Editing a nanobody against a bacterial peptidyl-prolyl cis-trans isomerase

The target is a bacterial peptidyl-prolyl cis-trans isomerase: MKKLLAVLFTLTLFTSCSIDGGTNPENITPKDYSAENEKQITEYLAKNNLTSKAQATGTGLYFIINEQGTGKQATTSSTVTVSYKGSLISGSVFDQSTADGSTFVLSNLIEGWKEGIPYFKEGGSGLLIIPAHLGYGSYNKNGIPAGSVLIFEIKLVSVTN

The starting nanobody, numbered sequentially along its chain, is: EVQLVESGGGLVQAGESLRLSCAASGSLFGNPLMGWYRQPPGKQREGVAAIVSGGDIYYAESVKGRFAISKANAKNTVYLQMNSLRPEDTAVYYCKVMRLLQVYWGQGTQVTVSS

A model of the two together, with the target as the first chain:
């Protein structure tokens, strides 16, 4: 959503051809949430006393390893079973697996999972903290506002290569 | 597993119309985001149009007023009606479907607009 339309119209001179969120067919300039998300993530980490545990990957992704795991390491072609809970910074939960987890081909997942899951081995657990450009980007999704940071508690139950 | 198959591409003259279709095999629970992207020759892939959860529709500035996206839920199909085509619309067009964690792309269909 645009807040000061006159200012944002000036910024829409960018030549990017990305799609952005709204309610009807209208001219929507994609937003880059990277700086805003970095601030939100670092504040979240500080508020929850997680700053020293979190590792930044350089893409905007952060992860925390609670258990490294001892089994196989996933690659992009791996099938993984992951027990997870996905929430917004607010704490609002938008998705959750059963305790047995859900099974996916890793290459078909959002970028934050494709990058983040391989930091763990089978049996591992922790957090993935995903900025919007590695998650859902500039789209409003049912229950997930545009530009949202996604927080996943994960356990990597199994890896099949 | 969801597989996406695009169709409807081809060679047309400037000013003509094409309609692209993207049929999804498999079940699309949760009213996913469905959209069209294109990659012009020698350029990066760019967004064209999308329908998000809840029915909101988005267009890139360069196609607004000329292109229309729609879907037929009963057929798991998303369409792109492309009117008043220009040579700069020449690209490989890709369908994208996104569910919460899962992202699927089609293999692409070529659209060529001659002057």
């Amino acid at each position: 959503m645009k807040k000061l339309l006159a200012v944002l119209f000036t910024l829409t001179l960018f030549t990017s051809c990305s799609i952005d969120g709204g309610t009807n067919p209208e001219n929507i300039t994609p937003k880059d949430y990277s700086a805003e998300n970095e601030k939100q993530i670092t504040e979240y980490l500080a508020k929850n006393n997680l700053t020293s545990k979190a590792q930044a990957t350089g893409t905007g992704l952060y992860f925390i390893i609670n258990e490294q795991g001892t089994g196989k390491q996933a690659t992009t072609s791996s099938t993984v079973t992951v027990s997870y809970k996905g929430s917004l910074i607010s704490g609002s939960v938008f998705d959750q697996s059963t305790a047995d987890g859900s099974t996916f081909v890793l290459s078909n997942l959002i970028e934050g999972w494709k990058e983040g899951i391989p930091y763990f081995k089978e049996g591992g657990s922790g957090l993935l903290i995903i900025p919007a450009h590695l998650g859902y980007g500039s789209y409003n999704k049912n229950g997930i506002p545009a530009g949202s940071v996604l927080i996943f508690e994960i356990k990597l139950v199994s890896v099949t290569n | 597993e969801v597989q996406l198959v695009e169709s409807g591409g081809g060679l047309v003259q400037a000013g003509e119309s094409l309609r692209l279709s993207c049929a999804a095999s498999g079940s699309l629970f949760g009213n996913p985001l469905m959209g069209w992207y294109r990659q012009p020759p020698g350029k990066q892939r760019e967004g064209v149009a999308a329908i998000v959860s809840g029915g909101d529709i988005y267009y890139a500035e360069s196609v607004k007023g000329r292109f229309a996206i729609s879907k037929a839920n009963a057929k798991n199909t998303v369409y792109l009606q492309m009117n008043s085509l220009r040579p700069e619309d020449t690209a490989v067009y890709y369908c994208k479907v996104m569910r919460l964690l899962q992202v699927y792309w089609g293999q692409g269909t070529q659209v060529t607009v001659s002057s």

All structures and binding effects here are predictions from modelled interfaces, not measurements.

In round 1, the predicted effect of Y58H+R99P is a decrease in binding. In the starting design, our first incumbent, Y58 in CDR2 rests against target I28 and Y139, while R99 in CDR3 only grazes target K141. The variant cannot be placed reliably on the target, and neither edit can be blamed alone. Both are dropped.

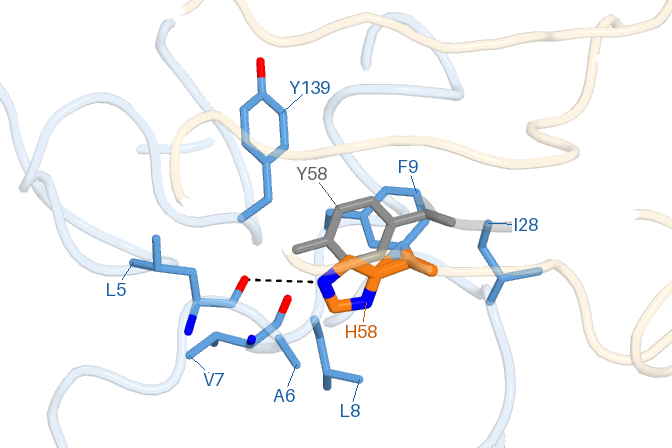
Y58H with target residues including I28 and Y139, showing the old side chain in gray, the new in orange and the target in blue. Throughout, dashed lines are the polar contacts of just the one model drawn; the description keeps to bonds found in a majority of the models.

Round 2 tries L101H, which computationally binds less well than the incumbent. The CDR3 leucine nestles among target Y84, F104, I110, W113 and F152, and its backbone hydrogen-bonds to that of I110. Histidine yields no dependable pose, plausibly because a polar ring suits this hydrophobic pocket poorly. Leucine stays.

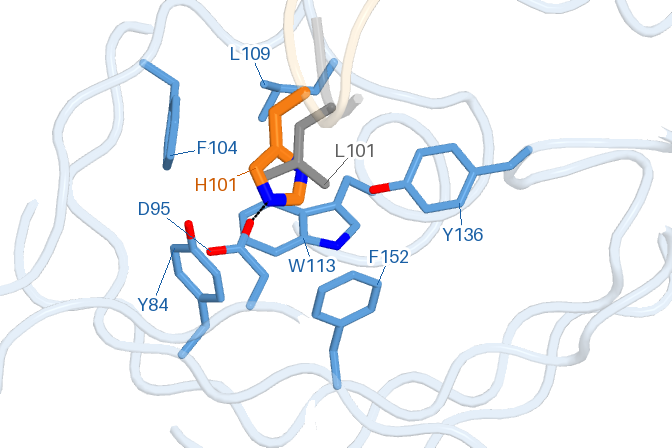
L101H among target residues including Y84, F104, W113 and F152.

In round 3, the Y58F+L101Y variant is predicted to perform worse than the incumbent. It removes a hydroxyl at binder position 58 and puts a bulky phenol at 101. The pocket may be crowded, but with paired edits and an uncertain pose, that is only an inference. Neither edit is kept.

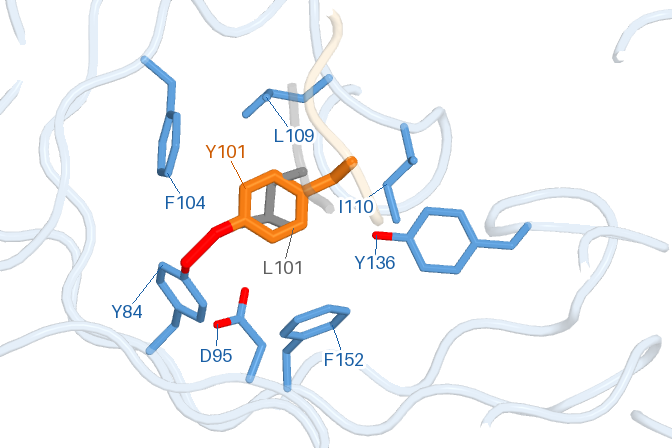
L101Y with target Y84, F104, I110 and F152 among its neighbours.

Under L33I, in round 4, the interface is expected to become stronger. Leucine at this CDR1 position lies against target Y139, and isoleucine, which branches nearer the backbone, also reaches target K141. As the nanobody shifts, its N31 gains a backbone hydrogen bond to K141 and its V52 leaves Y139. Engaging the lysine appears worth the trade, and this variant becomes the incumbent.

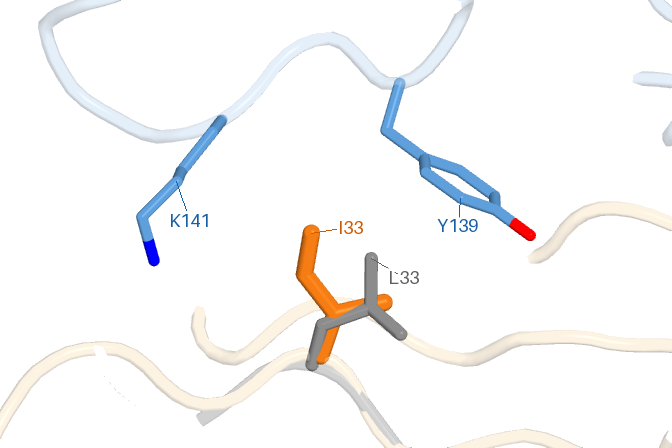
L33I beside target Y139 and K141, with the old binder laid onto the new pose.

Once Y58D is in the sequence, in round 5, predicted affinity is lower. The incumbent's tyrosine contacts target I28 and Y139 and hydrogen-bonds to the backbone of target N140. No trustworthy pose emerges with aspartate, which is probably too short and polar to replace the ring. Tyrosine is retained.

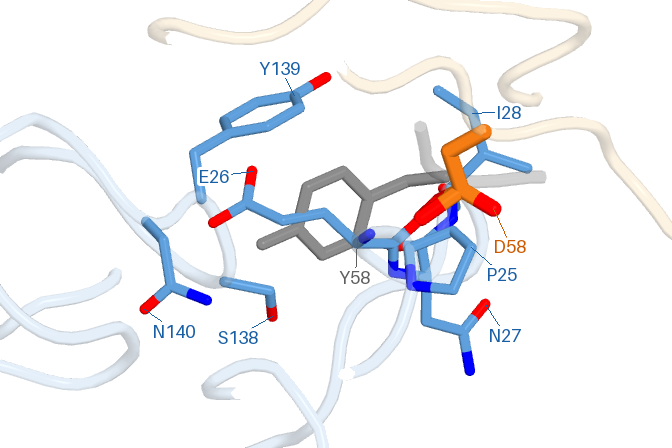
Y58D near target residues including I28, Y139 and N140.

For L101F, in round 6, the predicted change is a large decrease in binding. Leucine's seat in the target pocket gives way to an unresolved pose, and the edit is discarded. Phenylalanine is hydrophobic, so polarity alone cannot explain the losses at this position. Histidine, tyrosine and phenylalanine all carry rigid rings, which suggests a problem of shape.

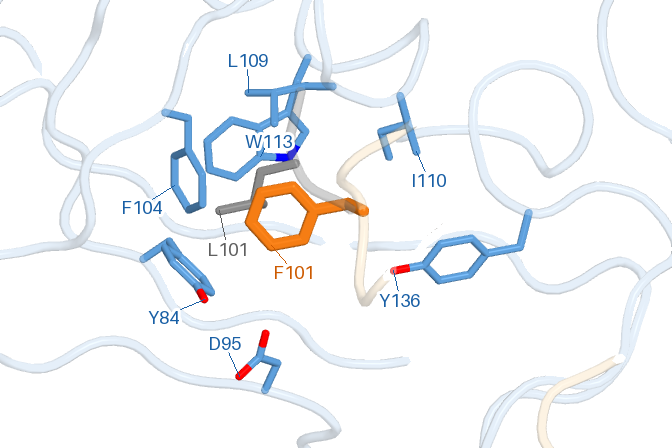
L101F amid target residues including Y84, F104, I110 and W113.

Round 7 brings Q102V in CDR3, whose computed binding compares unfavorably with the incumbent's. Valine keeps glutamine's contact with target F104 and adds target N108, and binder V52 returns to target Y139. However, the pose moves, breaking hydrogen bonds from binder E1, N31 and E61 to target N108, K141 and N27, respectively. These losses may outweigh the added packing, and glutamine stays.

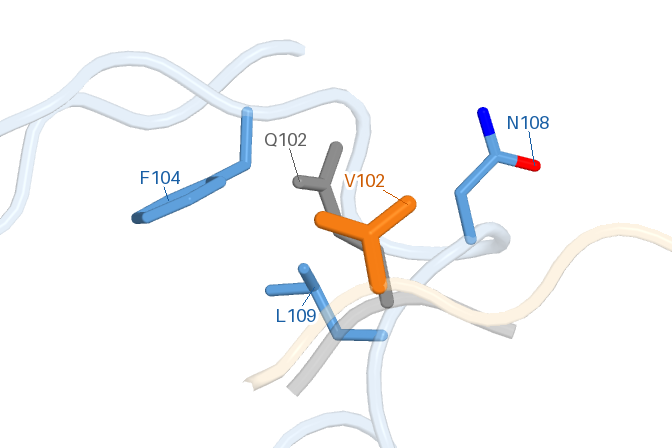
Q102V beside target F104, N108 and L109, with the old binder laid onto the new pose.

In round 8, the L101I variant is predicted to outperform the incumbent. Isoleucine preserves leucine's pocket contacts and backbone bond to target I110 while also reaching target L109. The pose adjusts, and binder E1 loses its hydrogen bond to target N108. The same volume, branched differently, seems to fit the pocket better. L101I is carried forward with L33I.

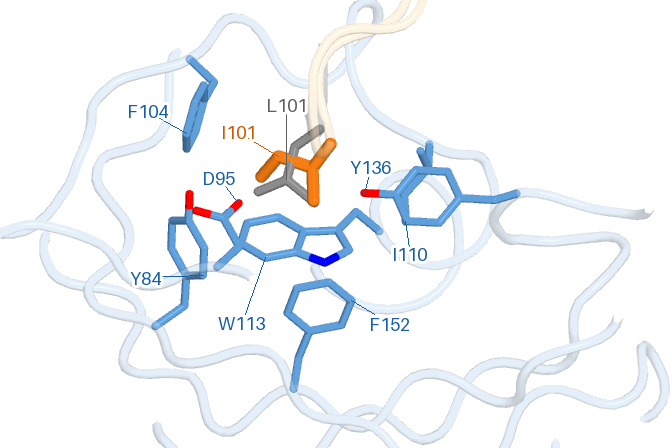
L101I among target residues including Y84, F104, I110, W113 and F152.

Under I101V, in round 9, the modelled interface becomes weaker. In a shifted pose, valine retains the backbone bond and still meets target F104, W113 and F152, but loses packing against Y84, L109 and I110. Being one carbon smaller, it probably underfills the pocket, and isoleucine remains.

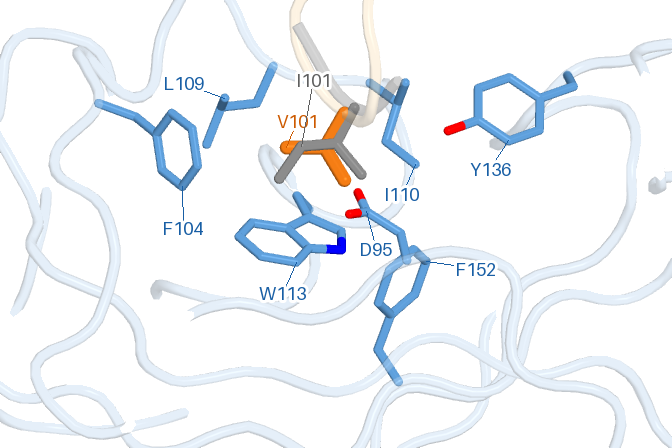
I101V with target F104, L109, I110 and W113 among its neighbours.

With S53N in the sequence, in round 10, predicted affinity is essentially unchanged. The pose moves, but neither serine nor asparagine at this CDR2 position makes a lasting contact with the target, which fits a neutral result. The incumbent keeps serine.

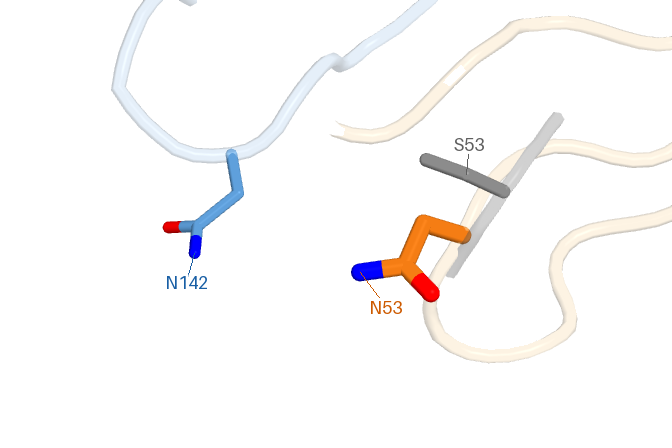
S53N shown with target N142.

For I57L, in round 11, the predicted change in binding is an increase. Isoleucine at this CDR2 position just brushes target P25, and leucine, after a shift in pose, brushes both P25 and E26. Such faint contacts do not explain the gain. The edit joins the incumbent.

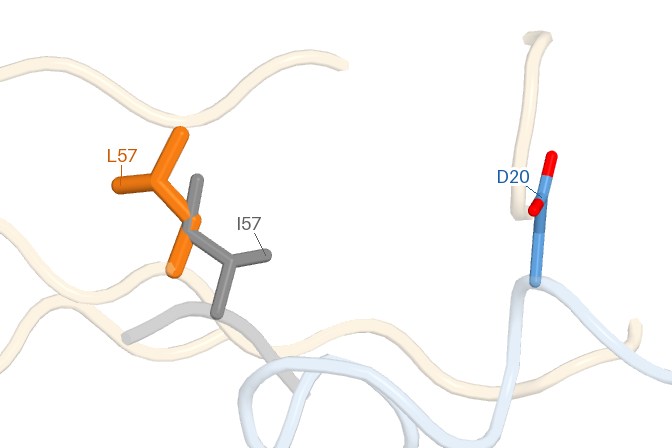
I57L shown with target D20.

Round 12 pairs I33D+D56S, and computationally this binder compares far more favorably than the incumbent. Binder position 33 gives up target Y139 but stays against target K141, now forming a salt bridge with it. Position 56 in CDR2 only skims target N140 before and after. Elsewhere, binder S53 gains a backbone-to-backbone hydrogen bond with target N142, while binder N31 loses its bond to K141. Charge pairing is an attractive explanation, although neither edit is tested alone. Both are carried forward.

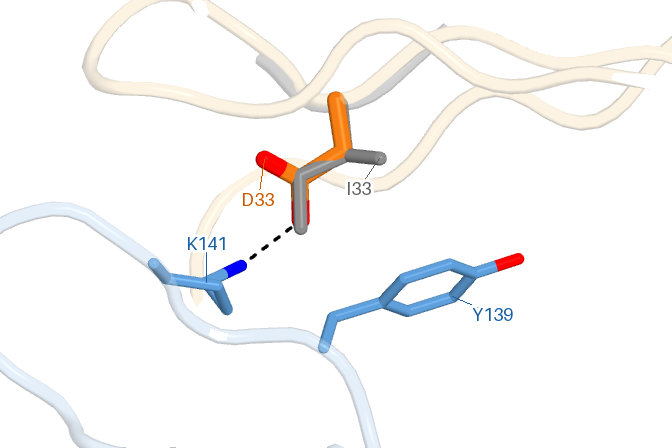
I33D beside target Y139 and K141.

In round 13, the V52S+V103L variant is predicted to perform far worse than the incumbent. In CDR2, serine trades valine's packing against target Y139 and K141 for a hydrogen bond to the backbone of target N140. In CDR3, leucine keeps the backbone bond to target N108 but loses valine's contact with target I110. The pose shifts, and binder S53 lets go of target N142. Lost nonpolar contact at either site could be responsible, and both valines stay.

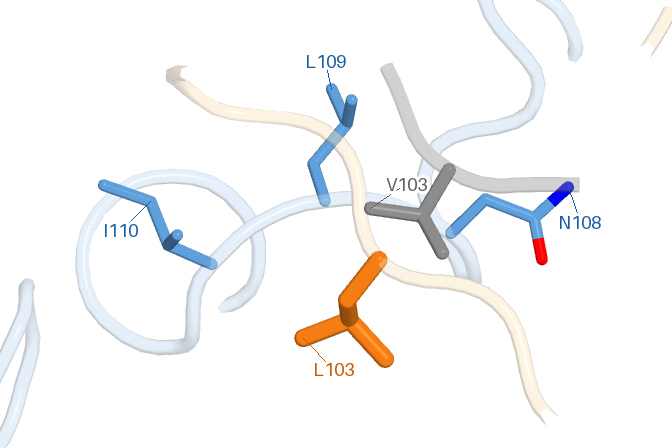
V103L beside target N108, L109 and I110.

Under Y58A+L100D, in round 14, the interface is expected to become much weaker. Tyrosine's contacts with target E26, I28, Y139 and N140 vanish, leaving alanine with a glancing touch on P25. In CDR3, L100 lies against target D95, so aspartate there brings like charges together, though the backbone bond to target Y136 survives. Binder Y37 and A50 also lose target Y139, and binder S53 loses target N142. The missing ring and the repulsion may both contribute. Neither edit is adopted.

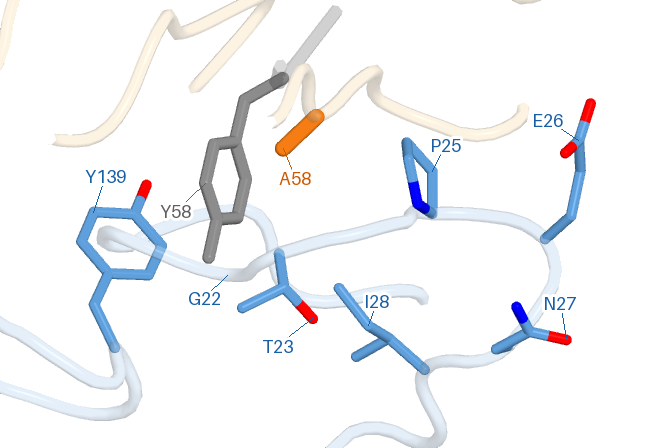
Y58A near target residues including P25, E26, I28 and Y139.

Once L57G is in the sequence, in round 15, predicted affinity is far lower. In the current incumbent, L57 rests on target P25 and pairs its backbone with that of target E26. Glycine scarcely meets either, the pose moves, and binder S53 loses its bond to target N142. Glycine can form backbone bonds in principle, so its flexibility and lack of a side chain may be loosening this stretch of CDR2. Leucine is kept.

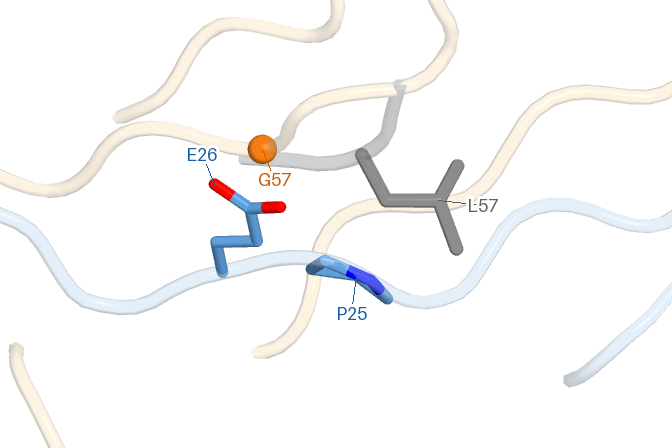
L57G beside target P25 and E26.

The best design overall carries L33D+D56S+I57L+L101I. Its interface is modelled with confidence, and it is predicted to bind far better than the starting nanobody. Its sequence is: EVQLVESGGGLVQAGESLRLSCAASGSLFGNPDMGWYRQPPGKQREGVAAIVSGGSLYYAESVKGRFAISKANAKNTVYLQMNSLRPEDTAVYYCKVMRLIQVYWGQGTQVTVSS

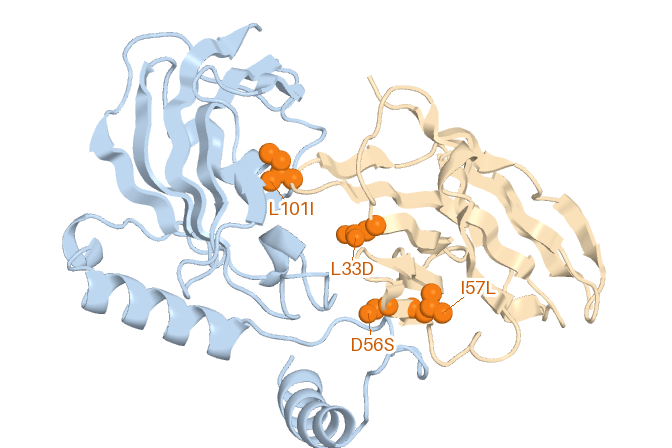
The final complex, with the target in pale blue, the binder in pale orange and the side chains that differ from the start as orange spheres.

The predictions favor a binder that fills the target's pocket of Y84, F104, L109, I110, W113 and F152 with a branched aliphatic side chain at position 101. Isoleucine does best among those tried, while the smaller valine and the variants with rings lose ground. Around this anchor, binder positions 100, 101 and 103 make backbone hydrogen bonds to target Y136, I110 and N108. The favored design keeps L100, Q102 and V103, and avoids a negative charge next to target D95, although the evidence at 100 and 103 comes from paired edits.

Near target Y139 and K141, the predictions favor aspartate at binder position 33, tested together with serine at 56. Binder Y37 supplies a hydrogen bond, and A50 and V52 supply nonpolar packing. Toward target P25 through I28, they favor leucine at binder position 57 and tyrosine at 58, whose ring also reaches Y139, with the backbones of binder L57 and Y59 bonding to the target's. Glycine at 57 is disfavored, as is every tested variant that replaces Y58, and so is gaining a local contact at the expense of hydrogen bonds elsewhere in the interface.